# Exploring a nanobody interface on a Chromobacterium protease

This site on membrane-associated Zn-dependent protease 1 from Chromobacterium presents two kinds of chemistry side by side. Beta strands expose backbone hydrogen-bonding groups among nonpolar side chains, while a neighboring helical stretch mixes aliphatic residues with charged ones. A binder has to cover the greasy surface without leaving buried polar groups short of partners.

Target sequence: MAEAKPHLLFHMGVGANGQFAVKGTIQNQGDRPVDHGYVVVSMRDKGCRSIGDQLQTFGNVMPGQKLPFEVPVDGKLFSYRLSAFKAFDDMGYELPATDDTLKIIQAREKEDRAVCRKERGRTSE

Starting nanobody (VHH) sequence: QLQLVESGGGLVQAGGSLRLSCTASGRTYDMGWFRQGPGKEREFVARILVSSGSTYYADSVKGRFTISRDNAKNTLYLQMNSLKSEDTAVYYCAASSEFSPYGPFMVDSWGKGTRVTVSS

The predicted pose of the binder on its target:
């Protein structure tokens, strides 16, 4: 009952005119505060190869609060994976965090892998 | 540049239905709907992956809203049933002009929006 429940509700890549970022929303679905946390974005090229990581911290998320976040990205963002979503209480203990977007990723996994293979076939030879 | 034109917004009584449309000027990969209510940030509503038809909905609309696409007309739809006053918002069509693996959604194009007002 008395617990923080950090949820990553949604995230998306946004970009125009060379300005790119990952934006999303965290909600604390519990009745205790989330004190702080971070997300890590693993940036990918057209062939889905990792080209770097970007870490973005976030602060307090009160019970029920929806907290928007932004992870700026240098250069064009072709694709990405959210490789970490971590949250902590005010004592520094890690909280059980839930990524609600995993269903979306699973639902498109077959097509995503096929596109990655096709792009690697064009560019890796 | 990909152009997205929404239509179908209007005034409707609570419990009613409304169907939004969005026509894209070129090839799209992910398409979806977002909305922005008065004094709120733009929020995700629903998306469809154009190639497979895979859909995903925000919990607040699941069971009431249906996203669909007519590939021949390059048109995205949002059927909104059992409308509530909380659904009052400007609804935005969103799309990606490139396929982006691994992310839940990539948006590089937005429509201008269509207003939906749900009265009690």
């Amino acid at each position: 009952m008395a617990e923080a429940k950090p949820h990553l509700l949604f995230h998306m890549g946004v970009g125009a005119n060379g300005q790119f970022a990952v934006k999303g929303t965290i909600q604390n679905q519990g009745d205790r505060p989330v004190d702080h946390g971070y997300v890590v974005v693993s940036m990918r090229d057209k062939g889905c190869r990792s080209i770097g990581d970007q870490l973005q911290t976030f602060g307090n998320v009160m019970p029920g609060q929806k907290l928007p976040f932004e992870v700026p990205v240098d250069g064009k963002l072709f694709s990405y994976r959210l490789s970490a979503f971590k949250a902590f209480d005010d004592m520094g203990y890690e909280l059980p965090a839930t990524d609600d977007t995993l269903k979306i990723i699973q639902a498109r996994e077959k097509e995503d892998r096929a596109v990655c293979r096709k792009e690697r076939g064009r560019t890796s030879e | 540049q990909l152009q997205l034109v929404e239509s179908g917004g209007g005034l409707v009584q609570a419990g009613g239905s409304l169907r939004l449309s969005c026509t894209a000027s070129g090839r799209t990969y992910d398409m979806g709907w977002f909305r922005q209510g008065p004094g709120k940030e733009r929020e995700f509503v629903a998306r469809i992956l154009v190639s497979s038809g895979s859909t995903y909905y925000a919990d607040s609309v699941k069971g009431r809203f249906t996203i669909s696409r007519d590939n021949a007309k390059n048109t995205l739809y949002l059927q909104m049933n059992s409308l509530k006053s909380e659904d009052t918002a400007v609804y935005y069509c969103a799309a990606s002009s490139e396929f982006s693996p691994y992310g839940p959604f990539m948006v590089d194009s937005w429509g201008k929006g269509t207003r939906v007002t749900v009265s009690s």

All structures here are modeled, and every effect on binding is a computed estimate that no experiment has tested. Numbering is sequential along each chain, rather than by an antibody scheme.

The nanobody meets the target mainly through its third complementarity-determining region (CDR3). Binder residues 99 to 104 lie against the helical stretch and the adjacent strands, while 105 to 107 run alongside the strand carrying target Gly13 and Gly15. Each candidate is made from, and compared with, the best design so far, called the template.

## Candidate 1: M106W

Replacing the binder's Met106 with tryptophan leaves predicted binding about the same. Methionine rests against target Gly13, Leu77 and Tyr80. The indole keeps the first two but loses Tyr80, and the backbone hydrogen bond from binder Gly103 to that tyrosine also disappears. The extra bulk finds no new partner, and the starting design remains the template.

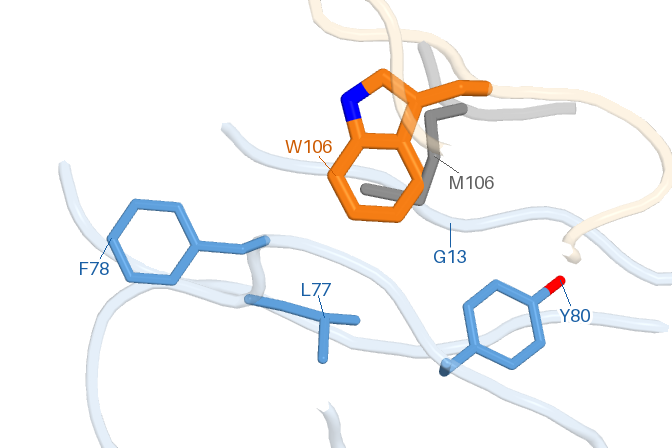
M106W beside target Gly13, Leu77 and Tyr80, with the old side chain gray, the new one orange and target residues blue. Throughout, dashed lines are the polar contacts of just the one model drawn; some don't hold up in repeat predictions, and the text doesn't count them.

## Candidate 2: Y102N

With Y102N, in the middle of CDR3, the design ranks about level with the template. The tyrosine's contacts with target Cys48, Arg81 and Cys116 vanish, but its backbone hydrogen bond to target Asp112 survives. Binder Gly103 loses its bond to target Tyr80, while binder Pro101 gains a backbone bond to target Ser79 and contact with Val115, perhaps compensating. The replacement is not kept.

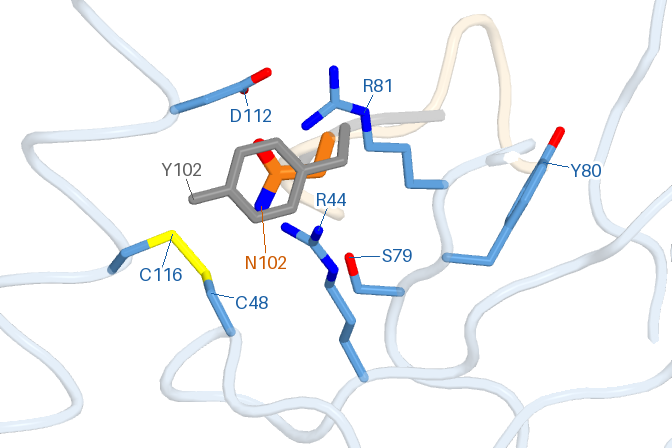
Y102N near target Cys48, Arg81, Asp112 and Cys116.

## Candidate 3: G103P and M106F

Together, G103P and M106F are predicted to boost binding. Binder Pro103 keeps the backbone hydrogen bond to target Arg108 and leans on target Tyr80, where glycine makes a main-chain bond. Binder Phe106 retains target Gly13 and Leu77 and exchanges Tyr80 for Phe20. Nearby, binder Pro101 gains a backbone bond to target Ser79, and binder Pro104 reaches target Ile105.

Proline may stiffen the loop in its bound shape, and phenylalanine may suit an aromatic neighbor, but their contributions cannot be separated. Both enter the template.

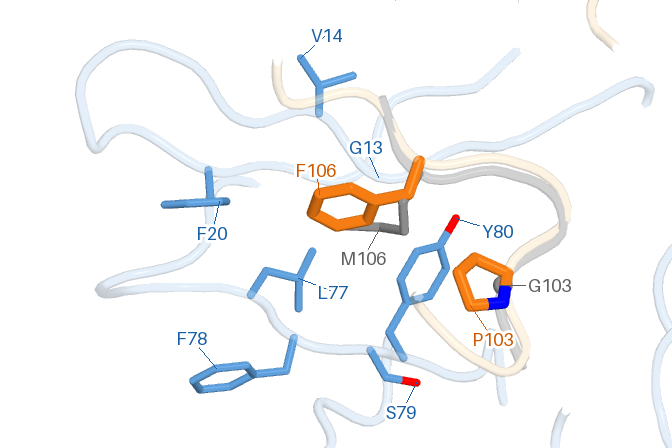
G103P and M106F with target Gly13, Phe20, Leu77 and Tyr80.

## Candidate 4: P103F

Changing the new proline to phenylalanine ranks worse. The ring preserves the contact with target Tyr80 and adds Ser79, and the backbone still bonds to target Arg108. Binder Glu41 gains contact with target Pro68, while binder Phe106 parts from target Leu77. The added surface apparently cannot make up for proline's restraint on the backbone, so Pro103 stays.

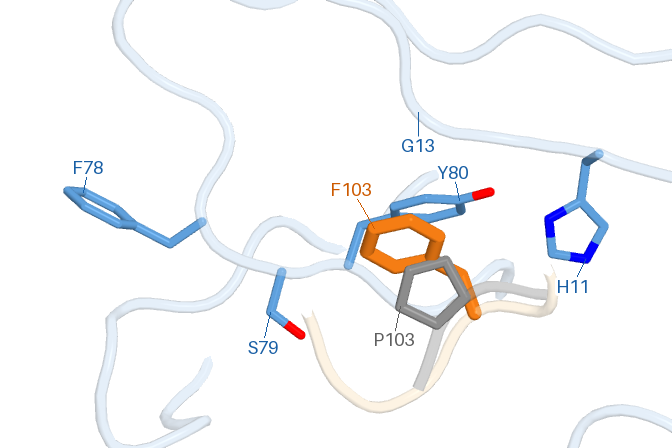
P103F next to target Phe78, Ser79 and Tyr80.

## Candidate 5: V107N

The predicted effect of V107N, late in CDR3, is negative. Valine's backbone pairs with target Gly13 and Gly15, whereas asparagine only grazes Gly15. The nanobody shifts, picking up some contacts elsewhere but losing others, including the salt bridge from binder Glu98 to target Lys76. Beta-branched valine favors an extended chain, which may be how a side chain supports bonds made by the backbone. Valine is retained.

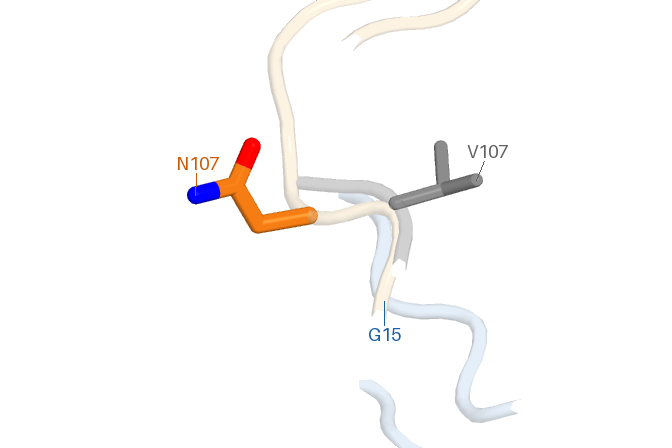
V107N beside target Gly15, with the old binder superimposed on the new pose.

## Candidate 6: P103W

Predicted binding is far weaker with P103W. Like proline, tryptophan touches target Tyr80 and bonds through its backbone to target Arg108, and again binder Phe106 loses target Leu77. A freer backbone carrying a bulky ring may fit poorly, though these small contact changes do not explain so large a drop. The template stands.

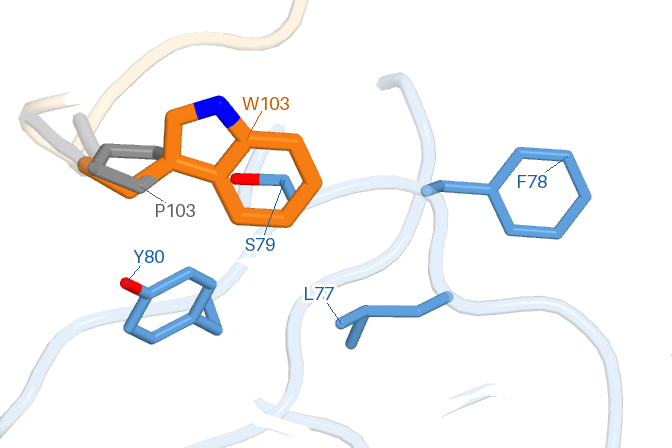
P103W among target Leu77, Phe78, Ser79 and Tyr80.

## Candidate 7: P101G

P101G is computed to be strongly unfavorable. Binder Pro101 nestles among target Cys48, Ser79, Asp112 and Cys116, with a backbone hydrogen bond to Ser79. Glycine makes only glancing contacts, and binder Ser100 loses its bond to the backbone of target Phe78. Removing the ring probably leaves a gap and loosens the loop at once, outweighing the contacts gained elsewhere. The proline is kept.

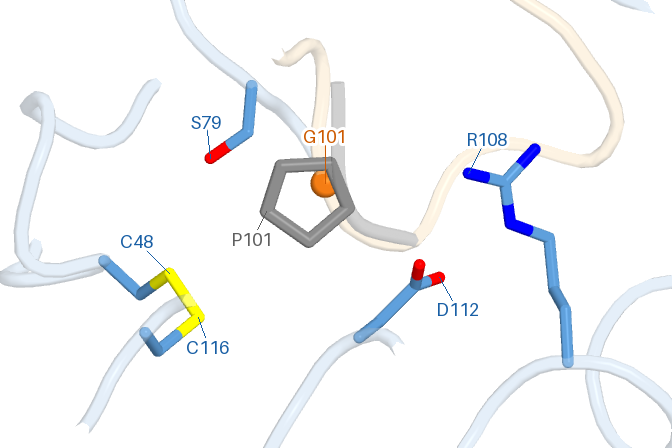
P101G with target Cys48, Ser79, Asp112 and Cys116.

## Candidate 8: P104N

Asparagine in place of binder Pro104 is predicted to diminish binding. This proline bridges target Phe10 and His11 on the strand and Thr101, Ile104 and Ile105 on the helix. Asparagine keeps only His11 of these, hydrogen-bonding to its backbone, and takes over the backbone bond to target Arg108 from binder Pro103. Polar bonds seem a poor exchange for a largely nonpolar fit, and the candidate is set aside.

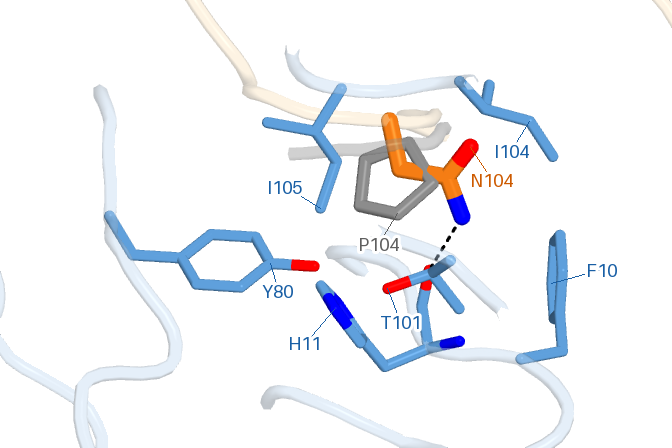
P104N near target Phe10, His11, Thr101, Ile104 and Ile105.

## Candidate 9: P104Y

Tyrosine at the same position ranks worse than the template. It touches the same target residues as proline, while binder Glu98 gains a salt bridge to target Lys46 and binder Pro101 reaches target Val115. The contacts do not account for the loss. Since asparagine also falls short, proline's compact shape or restricted backbone may be what matters, and it remains.

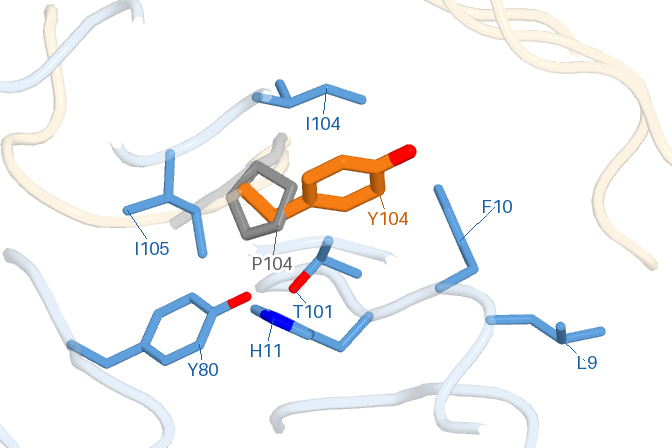
P104Y alongside target Phe10, His11, Thr101, Ile104 and Ile105.

## Candidate 10: P101S

P101S has a large negative predicted effect. Serine hydrogen-bonds to target Ser79 but gives up proline's snug fit. Next door, binder Tyr102 loses target Cys48 and Cys116 and its backbone bond to Asp112, although binder Pro103 and Pro104 gain backbone bonds. As with glycine, the disturbance spreads along the loop, suggesting that Pro101 positions its neighbors. The template is unchanged.

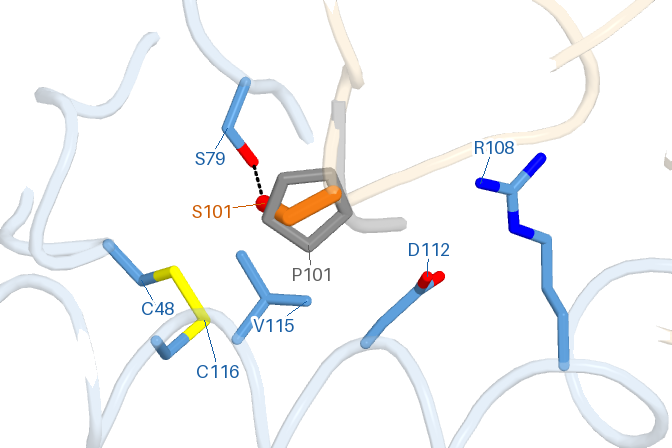
P101S beside target Cys48, Ser79, Asp112 and Cys116.

## Candidate 11: F105L and F106D

The pair F105L and F106D ranks far worse and is discarded. In the template, binder Phe105 covers target Phe10 and Met12 and pairs with the Gly13 backbone, while binder Phe106 meets target Gly13, Phe20 and Leu77. The variant cannot be placed reliably, so its contacts are unknown. Burying an aspartate among nonpolar groups is a plausible cause, but the leucine could contribute too.

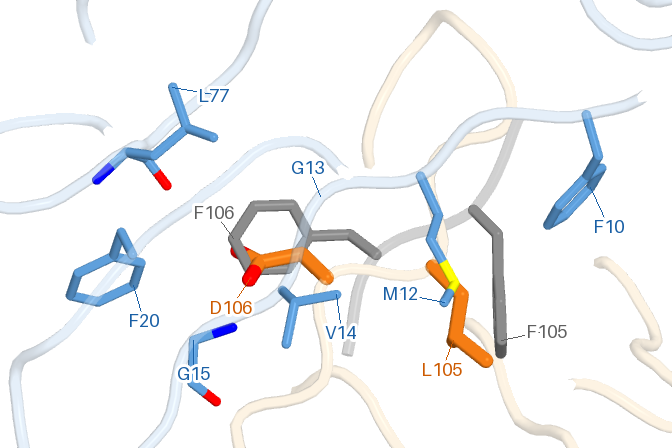
F105L and F106D overlaid on the earlier design's pose, near target Phe10, Met12, Phe20 and Leu77.

## Candidate 12: Y102I

Y102I is predicted to diminish binding sharply. Tyrosine lies against target Cys48, Arg81, Asp112 and Cys116. Isoleucine instead meets target Leu77, Phe78 and Tyr80, and its backbone bond moves from Asp112 to Arg108, while binder Pro103 and Pro104 rearrange their contacts. Asparagine is tolerated here in the starting design, so the trouble may be a beta-branched residue reshaping the loop, more than the missing ring. Tyrosine stays.

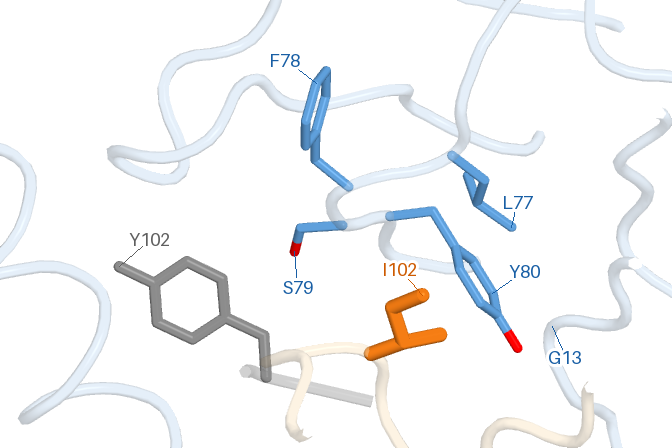
Y102I near target Leu77, Phe78 and Tyr80, with the old binder superimposed on the new pose.

## Candidate 13: P101R

With arginine at binder position 101, predicted binding is much weaker. Proline's close fit gives way to faint contact with target Phe78, Ser79 and Asp112, and binder Ser100, Tyr102 and Pro103 all lose hydrogen bonds. No salt bridge forms despite the nearby aspartate. Tiny, polar and long charged replacements all fare poorly, which points to the proline ring itself, and the template keeps it.

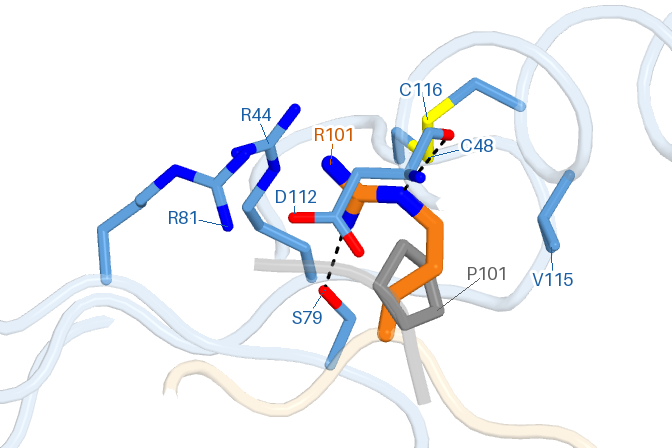
P101R among target Cys48, Ser79, Arg81 and Asp112.

## Candidate 14: P103R

The replacement P103R is computed to be unfavorable. Arginine maintains the contact with target Tyr80 and the backbone bond to Arg108, but binder Phe106 again separates from target Leu77. The pattern matches the aromatic replacements, so added bulk or lost rigidity is a likelier cause than charge. It is not carried forward.

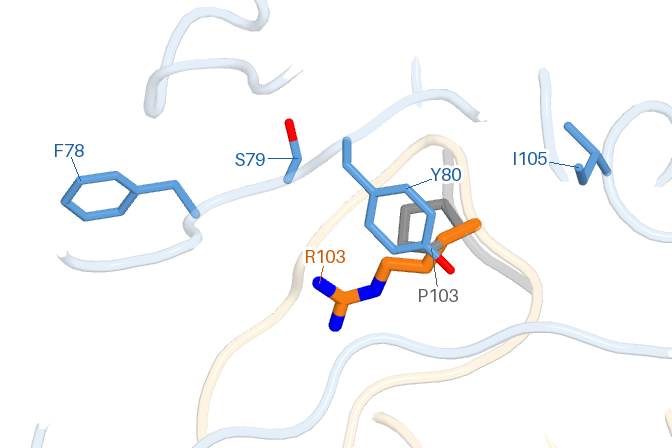
P103R with target Phe78, Ser79, Tyr80 and Ile105.

## Candidate 15: P101G and Y102N

Combining P101G with Y102N ranks far worse. Both positions leave target Cys48, Asp112 and Cys116. Glycine's backbone now bonds to target Arg81, and asparagine settles along target Ser79 to Arg81, bonding to Tyr80 and Arg108, while binder Ser100 and Pro103 lose hydrogen bonds. P101G alone produces a large drop, so it could explain this one, and the asparagine does not rescue it. Neither is adopted.

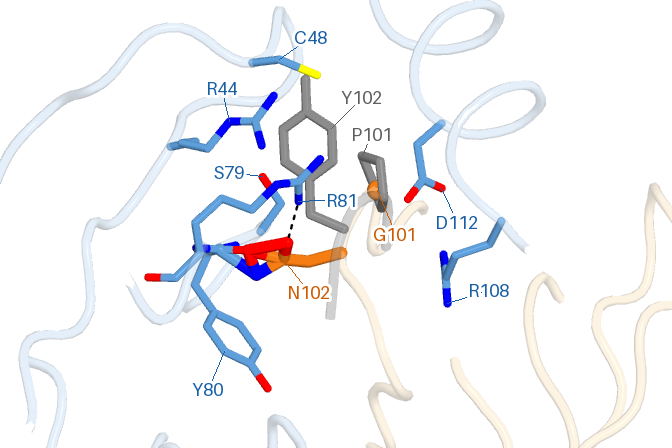
P101G and Y102N near target Ser79, Tyr80, Arg81 and Arg108.

## Candidate 16: F99Y

The predicted effect of F99Y, early in CDR3, is positive. The ring still lies on the target helix at Glu111, Asp112 and Val115, and the new hydroxyl hydrogen-bonds to Asp112. Binder Val107 also gains contact with target Met12 and Val14. The likely advantage is that a carboxylate receives a donor at no cost to the existing fit. Tyr99 joins the template.

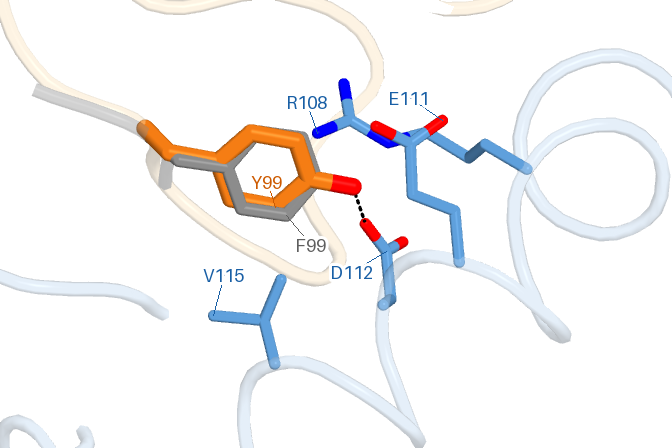
F99Y against target Glu111, Asp112 and Val115.

## Candidate 17: R47Y and F105A

R47Y, at the edge of CDR2, and F105A are together computed to be about neutral. Binder Arg47 touches target Ile104, whereas tyrosine finds no lasting partner. Binder Ala105 keeps target Phe10 and the backbone bond to Gly13 but loses Met12. Binder Val107 also sheds contacts, while binder Tyr102 and Pro104 gain some. The ring at 105 looks dispensable, although the replacements could be offsetting each other. Neither is kept.

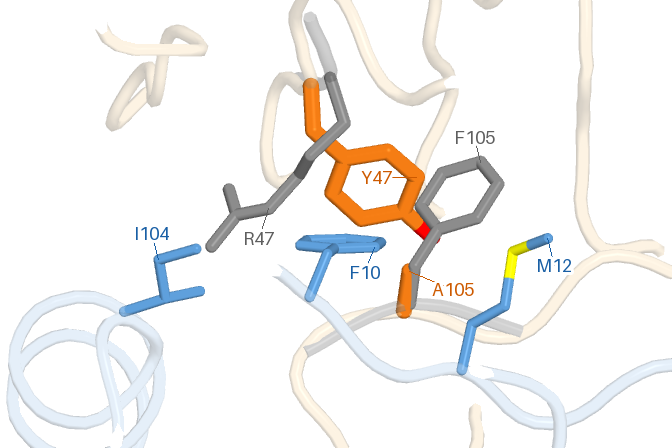
R47Y and F105A with target Phe10, Met12 and Ile104.

## Candidate 18: F105M

Predicted binding is stronger with F105M. Methionine holds on to target Phe10 and the backbone bond to Gly13, but not Met12. Binder Tyr102 gains target Arg44, while binder Phe106 and Val107 lose target Leu77 and Val14, respectively. A flexible nonpolar chain may settle more easily against the strand, though the contacts offer no clear explanation. The result also cautions against blaming the lost Leu77 contact alone for the drops at binder position 103. Met105 is adopted.

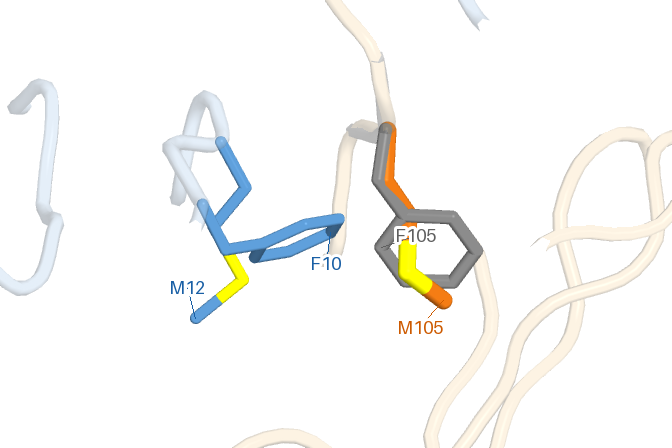
F105M beside target Phe10 and Met12.

## The final design: F99Y, G103P, F105M and M106F

Candidate 18 is the best design overall. It ranks far better than the starting nanobody, and its interface is predicted with confidence.

Final sequence: QLQLVESGGGLVQAGGSLRLSCTASGRTYDMGWFRQGPGKEREFVARILVSSGSTYYADSVKGRFTISRDNAKNTLYLQMNSLKSEDTAVYYCAASSEYSPYPPMFVDSWGKGTRVTVSS

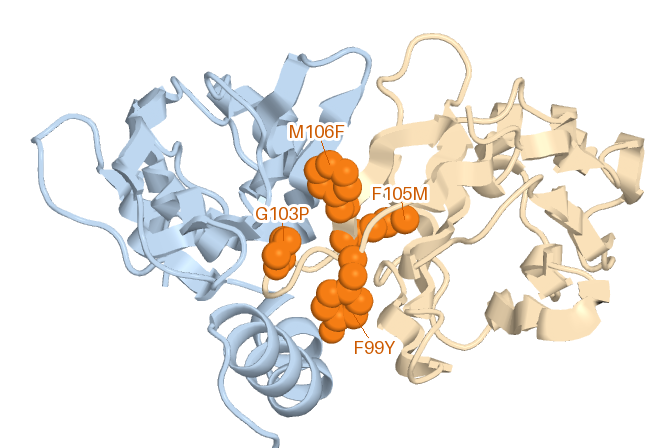
The whole final complex, with the target pale blue, the binder pale orange and side chains that differ from the start as orange spheres.

## What this target wants from a binder

The predictions favor a CDR3 shaped by prolines at binder positions 101, 103 and 104, where it meets both strands and helix. Every replacement of these prolines ranks worse, and always by a wide margin at 101. Beside them, the models prefer tyrosine at 99, whose ring covers the helix while its hydroxyl bonds to target Asp112. Binder position 102 accepts tyrosine or, in the starting design, asparagine, both of which preserve a backbone bond to that aspartate.

Along the target strand, the favored arrangement pairs the backbone of binder residues 105 and 107 with target Gly13 and Gly15. The side chains are nonpolar: flexible methionine at 105, strand-forming valine at 107, and phenylalanine at 106, although its benefit is seen only together with Pro103. Around this core, binder Phe34, Phe44 and Trp110 cover the target's Phe10 and Met12 patch, and binder Glu43 and Glu98 form salt bridges with target Lys66 and Lys76. No candidate tests these outer positions.

The predictions argue against bulky side chains at binder positions 103 and 104, isoleucine at 102, asparagine at 104 or 107, and probably a charge at 106. They favor a new hydrogen bond where it leaves the loop's shape and nonpolar fit intact.